Student: The target is a helix-turn-helix domain-containing protein from Flavobacteriaceae: MKQIIFTGITPEDFQNDILKLFKAQFDELKREYSPKKPEEFLTRKETAKMLHVDESTLYNWNRRGVLSPVGIGARVYYRRTDIENCLVELKISKK

The starting design is a 90-residue minibinder: DNLGRVVVPVRLRIERADGTATIIVDIIIPGVSVPRARRLARVLDRRLRPALRELIAEEFGNSPLRPTLTIERLRLGGYPAIRIDVHFTQ

A model of the two together, with the target as the first chain:
């Protein structure tokens, strides 16, 4: 339990302080209920959406070694860094 | 309607249970007469309710957490008070 005492402030300042108090608690709650860092690893669907390609294109790129996923057990993910490196490589190749 | 000359204790607590969480803020107005404290509580309710609804919508509009806002005017320890309860389910 946390106690805060306010004196000598306007209703607007008090309102803003209460909103800040809730915002801080909301941020902490969202952090606790965030399942993981999706930006570091993306699913095939997320990767296809990010790159504006079909999932079949990702399959073909894997076969050709252009962009390869990583596996954790039966799950398949793409590293964000690998995706970003692929974008730079494609841009250079199409000049 | 002027809070700048009133001591206003604010208590925060967080309750957790099976797949839920509740953020509870009690705003207690002990430093003035009961009628004045009740008037201040009404003003705060009118200001905080829309502002908190907006903040909650901004923060959880795309969240798996489902917030429910309740604001109640009550007495705590004999003092007029406001209880703000934000209850989350998944």
């Amino acid at each position: 339990m946390k106690q805060i005492i306010f004196t000598g402030i306007t209703p607007e300042d008090f309102q803003n302080d209460i909103l800040k108090l809730f915002k801080a608690q909301f941020d902490e709650l969202k952090r606790e209920y965030s399942p993981k860092k999706p930006e570091e690893f993306l699913t095939r669907k997320e990767t296809a959406k990010m790159l504006h390609v079909d999932e079949s294109t990702l399959y073909n790129w894997n076969r050709r070694g252009v962009l390869s996923p990583v596996g954790i057990g039966a799950r398949v993910y793409y590293r964000r860094t690998d995706i970003e490196n692929c974008l730079v490589e494609l841009k250079i190749s199409k000049k | 309607d002027n809070l700048g000359r009133v001591v206003v204790p604010v208590r925060l607590r967080i309750e957790r249970a099976d797949g839920t969480a509740t953020i509870i803020v009690d705003i207690i107005i002990p430093g003035v007469s009961v009628p004045r404290a009740r008037r201040l509580a009404r003003v705060l309710d009118r200001r905080l309710r829309p502002a908190l609804r907006e903040l909650i919508a901004e923060e959880f509009g795309n969240s798996p957490l489902r917030p429910t806002l309740t604001i109640e005017r009550l007495r705590l320890g004999g003092y007029p008070a406001i209880r703000i309860d934000v209850h989350f389910t998944q």

How does it sit?

Tutor: All structures and outcomes here are computed, not measured. The binder's first strand pairs with the target's opening strand through backbone hydrogen bonds. Its sheet and first helix enclose the target's helical F14, I18, L19, F22 and F26. Residues are the binder's unless we say target.

Student: First-strand V10 touches target I4, F6, F14 and I18, R16 salt-bridges target E32, and loop G4 grazes target G8. Is G4W, V10Y, R16M a predicted upgrade?

Tutor: No, a downgrade. W4 reaches target P11 and F14, and M16 trades the salt bridge for target Y33. Y10's backbone bond moves from target I4 to K2, and neighboring strand bonds disappear. Tyrosine's bulk may displace the strand, though no mutation is isolated.

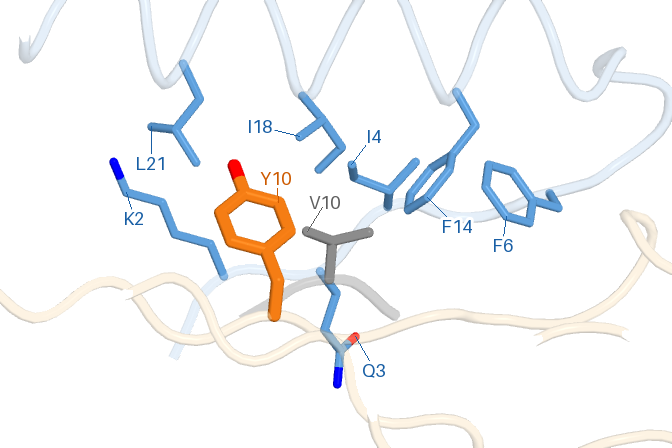
V10Y near target I4, F6 and F14, with the old side chain gray, the new orange and target residues blue. Only one of the repeated predictions is pictured each time, with dashes for its possible hydrogen bonds; the text counts only contacts that most of the models share.

Student: Loop residues G4 and V6 only brush the target, at G8 and at F6 and T7. Is G4A, V6R predicted to bind more strongly?

Tutor: No, it appears comparable. Both remain peripheral, probably explaining the tolerance.

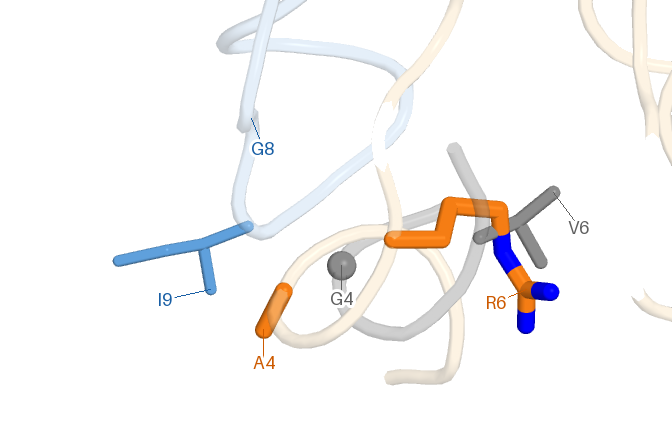
V6R and G4A near target G8 and I9.

Student: At the ends, D1 has no lasting contact and Q90 touches target Y33. Is D1R, Q90E a poorer binder?

Tutor: No, equivalent in prediction. R1 grazes target T10 and E90 loosens against target Y33, suggesting the ends contribute little.

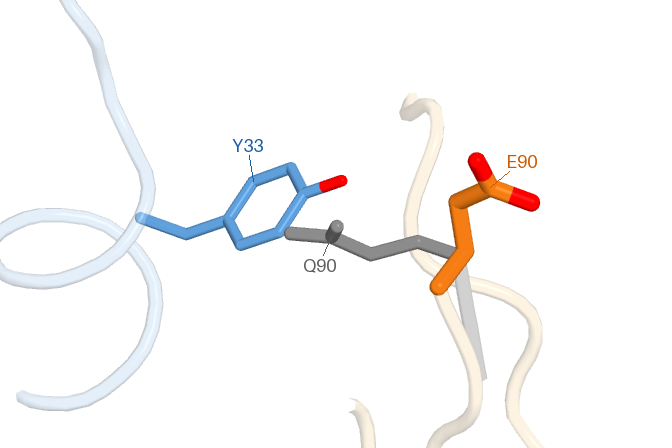
Q90E beside target Y33.

Student: Next comes V10W, L55W, F60L. Besides V10's hydrophobic contacts, helical L55 touches target L19, K23 and F26, and F60 touches target F26 and K30. An upgrade?

Tutor: No, a large predicted downgrade, with no reliable bound arrangement. The tryptophans may overcrowd the interface, but blame cannot be assigned.

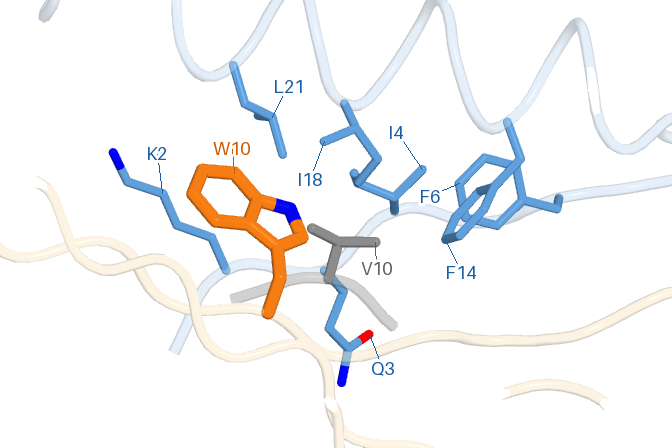
V10W with target I4, F6, F14 and I18.

Student: Loop R5 skims target G8, loop L65 touches target L29 and Y33, and fourth-strand F88 touches target F26 and L29. Does R5K, L65I, F88V strengthen predicted binding?

Tutor: No, it looks comparable. K5 and I65 lose contact, while V88 keeps target L29. A21 and I23 also reach that leucine, perhaps compensating.

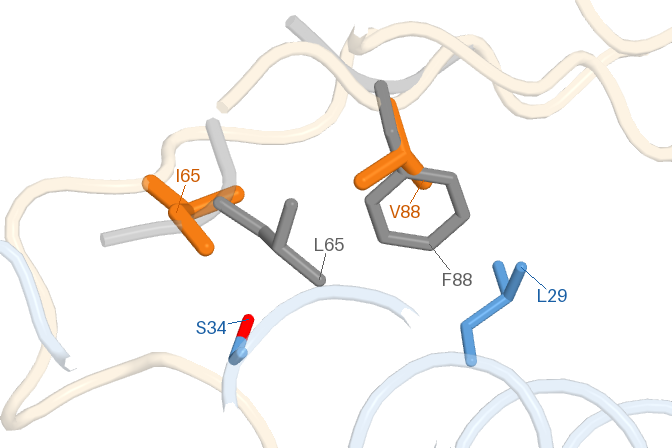
F88V and L65I near target L29 and S34, with the old binder laid onto the new pose.

Student: First-strand V8 bonds to target F6's backbone and touches target F14, while R11 skims target M1 through Q3. With F88 still against target F26 and L29, is V8I, R11N, F88L poorer?

Tutor: No, it is predicted to bind better and becomes the working design. I8 keeps valine's contacts, N11 touches target M1 and hydrogen-bonds to target Q3, and L88 retains target L29. A fuller hydrophobic fit and the new bond could both help, but their shares are unknown.

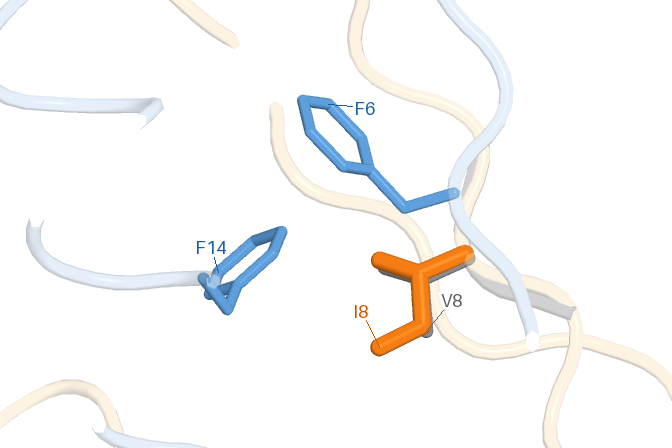
V8I beside target F6 and F14, with the old binder laid onto the new pose.

Student: Second-strand I27 now touches target F14, and L88 target L29. Is I27M, L88D an upgrade?

Tutor: No, a predicted downgrade. M27 adds target I18, but D88 loses contact, and A21 also leaves target L29. Valine and leucine are tolerated at 88, so charge beside this hydrophobic patch is a plausible culprit.

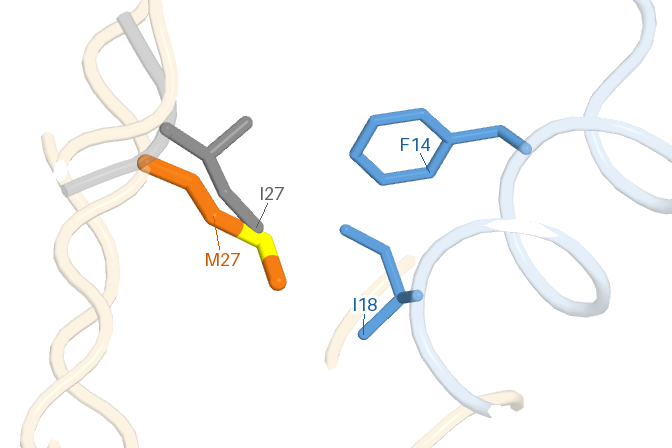
I27M beside target F14 and I18.

Student: First-strand P9 grazes target Q3, I4 and I5, and helical V43 has no steady partner. Should P9V, V43M bind more strongly?

Tutor: Yes, by prediction, and this candidate becomes the working design. V9 rests against target Q3, and M43 reaches target P11. Valine suits strands better than proline, and methionine offers longer nonpolar reach. Either or both could explain the gain.

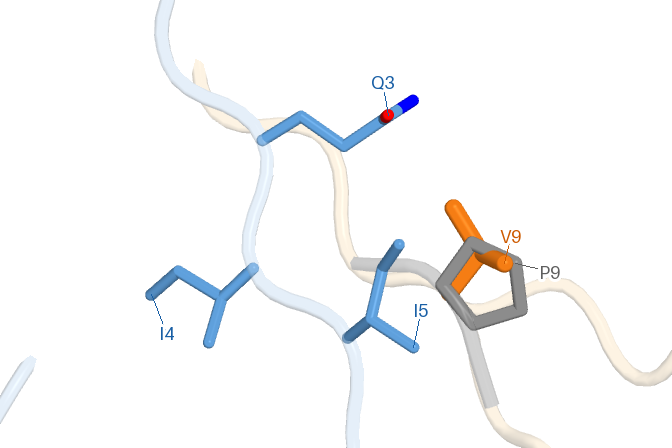
P9V beside target Q3, I4 and I5.

Student: Neither loop R5 nor fourth-strand I82 holds the target now. Is R5G, I82L poorer?

Tutor: No, it is modelled as equivalent. Neither replacement makes steady contact. G4 loses a backbone bond to target G8, apparently at little cost.

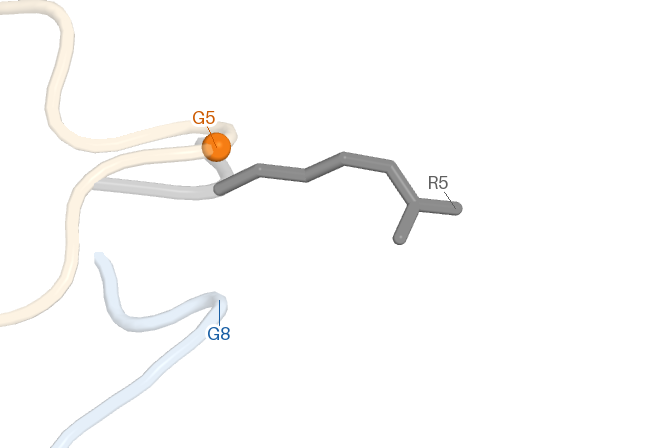
R5G near target G8.

Student: Loop V7 touches target T7. On the second strand, T20 makes a backbone hydrogen bond with target Y33, and I23 touches target F22, Q25, F26 and L29. Is V7E, T20S, I23V an upgrade?

Tutor: No, a sideways move in prediction. E7 adds target I5, S20 preserves the bond, and V23 keeps only target F22 and Q25. Surrounding hydrophobic residues may cushion the trimming.

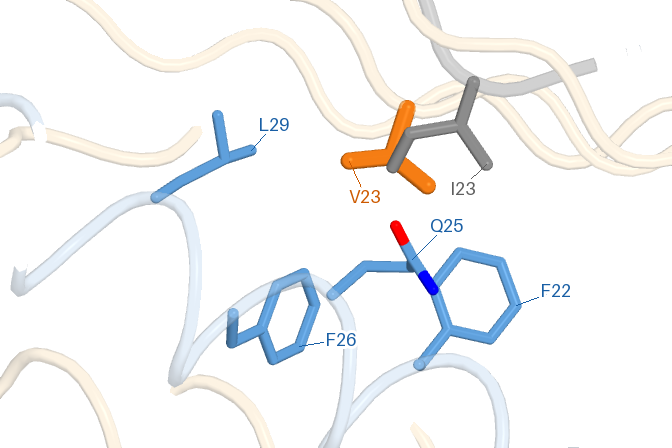
I23V near target F22, Q25, F26 and L29.

Student: V7 still touches target T7, while third-strand T68 has no partner. Does V7E, T68V strengthen predicted binding?

Tutor: No, it appears comparable. E7 again touches target I5 and T7 without forming a salt bridge, and V68 stays uninvolved.

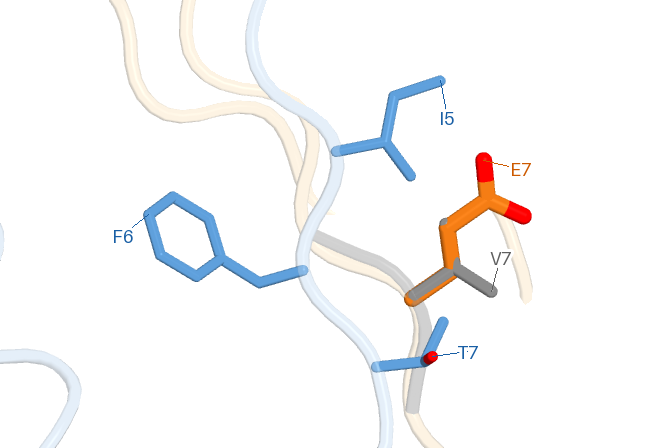
V7E beside target I5, F6 and T7.

Student: First-strand I14 touches target Q25. Is I14V poorer when combined with T20S and I23V, at the target Y33 bond and the F22 patch?

Tutor: No, equivalent in the model. V14 adds target L29, S20 keeps its bond, and V23 again loses target F26 and L29. These conservative swaps seem to redistribute contacts without benefit.

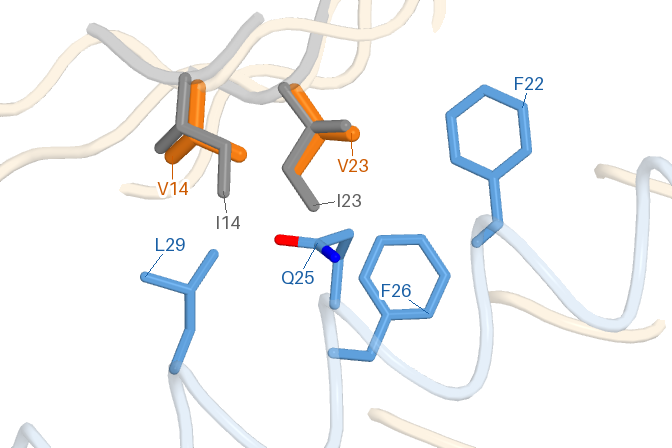
I23V and I14V near target F22, Q25, F26 and L29.

Student: R16 salt-bridges target E32, while helical R47 touches target P11 and hydrogen-bonds to target Q15. Is R16P, R47P an upgrade?

Tutor: No, a predicted downgrade. Both polar interactions vanish, leaving P16 grazing target Y33 and P47 grazing target Q15. Proline lacks a backbone hydrogen donor, so it may also disturb the strand and helix.

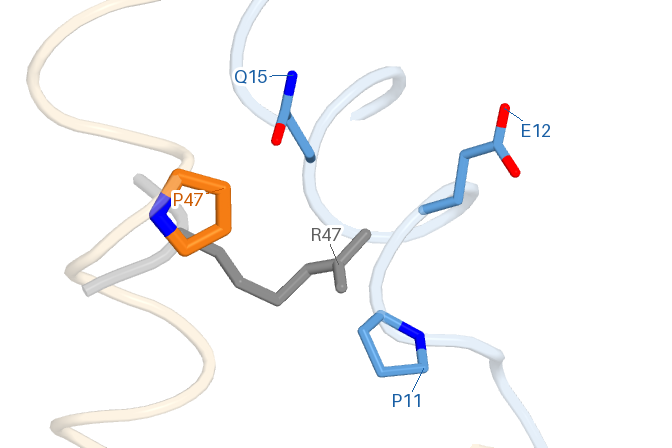
R47P near target P11, E12 and Q15.

Student: Is V7E, T20S, at the target T7 contact and Y33 bond, expected to bind more strongly?

Tutor: No, about equally. Both interactions persist, suggesting neither needs the original side chain.

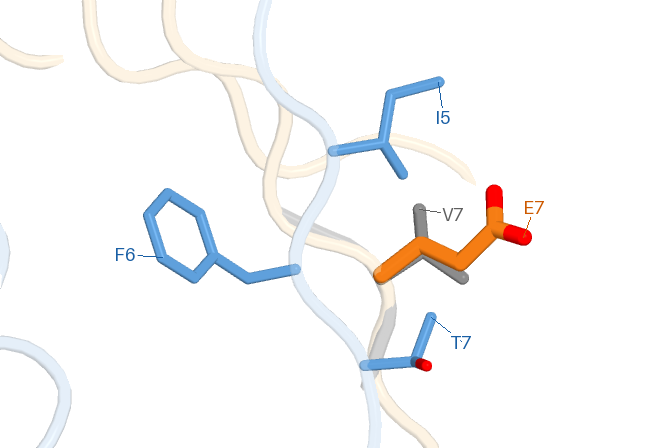
V7E near target I5, F6 and T7.

Student: R47 holds target P11 and Q15, helical L52 touches target L19 and F22, and L65 now touches target K30 and Y33. Is R47L, L52R, L65I poorer?

Tutor: Yes, far poorer in prediction. L47 retains both partners, but R52 and I65 lose contact, and I56 leaves target F26. Since L65I was tolerated earlier, I suspect arginine's charge in the hydrophobic core.

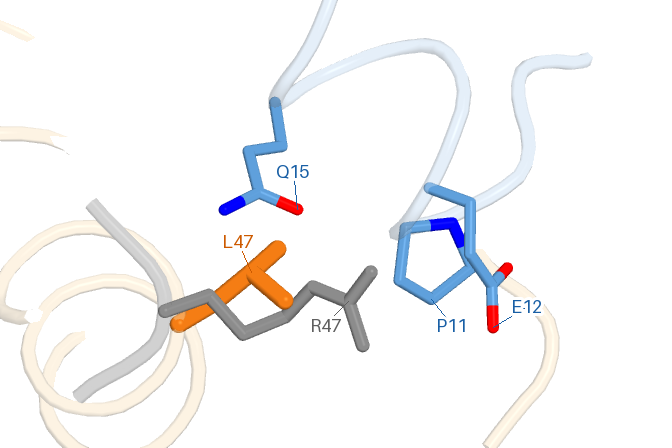
R47L near target P11, E12 and Q15.

Student: V6 skims target F6 through G8, L52 meets target L19 and F22, and L65 meets target K30 and Y33. Is V6T, L52R, L65Y an upgrade?

Tutor: No, a large predicted downgrade. T6 stays peripheral, and Y65 hydrogen-bonds to target Y33's backbone. Again R52 makes no steady contact and I56 loses target F26. The repetition implicates L52R without isolating it.

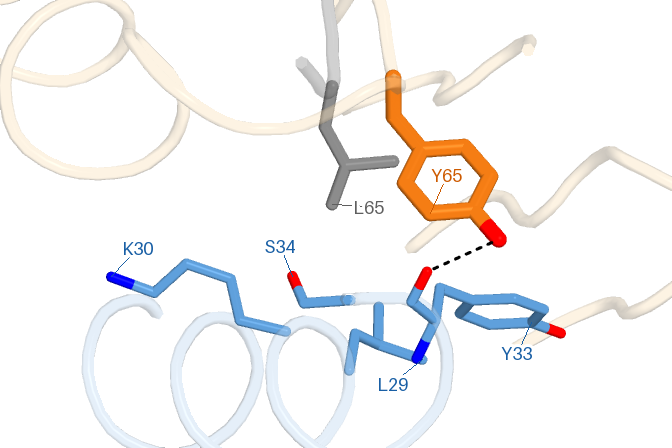
L65Y near target L29, K30, Y33 and S34.

Student: Does R16Q, L52V, altering the target E32 salt bridge and the contact with target L19 and F22, strengthen predicted binding?

Tutor: No, it appears comparable. Q16 hydrogen-bonds to target E32 and Y33, perhaps replacing the bridge. V52 only brushes its partners, so position 52 seems to tolerate shrinking far better than a bulky charge.

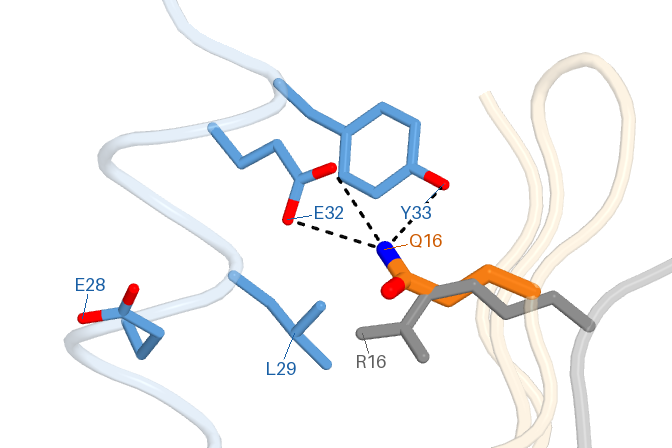
R16Q near target E28, L29, E32 and Y33.

Student: Which design is best overall?

Tutor: The one carrying V8I, P9V, R11N, V43M and F88L. It is predicted to bind far better than the start, with a confidently modelled interface: DNLGRVVIVVNLRIERADGTATIIVDIIIPGVSVPRARRLARMLDRRLRPALRELIAEEFGNSPLRPTLTIERLRLGGYPAIRIDVHLTQ

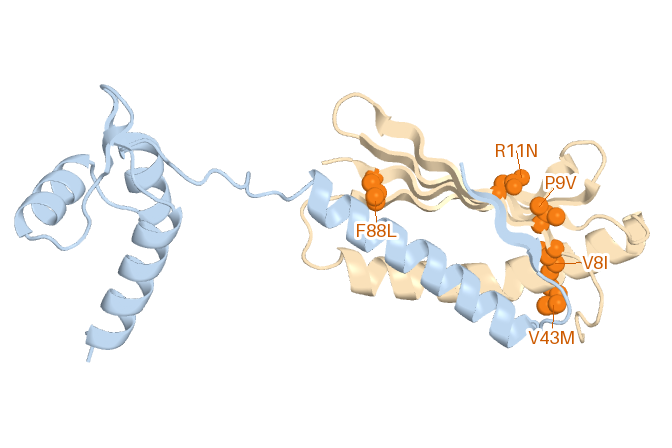
The final complex, with target pale blue, binder pale orange and side chains that differ from the start as orange spheres.

Student: What does this target want from a binder?

Tutor: The predictions favor a strand pairing I8, V10 and L12 with target F6, I4 and K2, supported by strand-friendly V9 and polar N11. They favor a hydrophobic cradle: I8, V10, I27 and L44 around target F14, and I23, V25, L52, L55, I56, F60, I84 and V86 along target F22 and F26. Nonpolar M43 and L88 suit target P11 and L29. At the edges, hydrogen-bonding side chains suit 16 and 47, and E59 pairs with target K23 and K30.

The weaker predictions argue against large aromatics at 10, charge at 52 or 88, and proline at 16 or 47. Every candidate combines mutations, so these individual preferences remain inferences.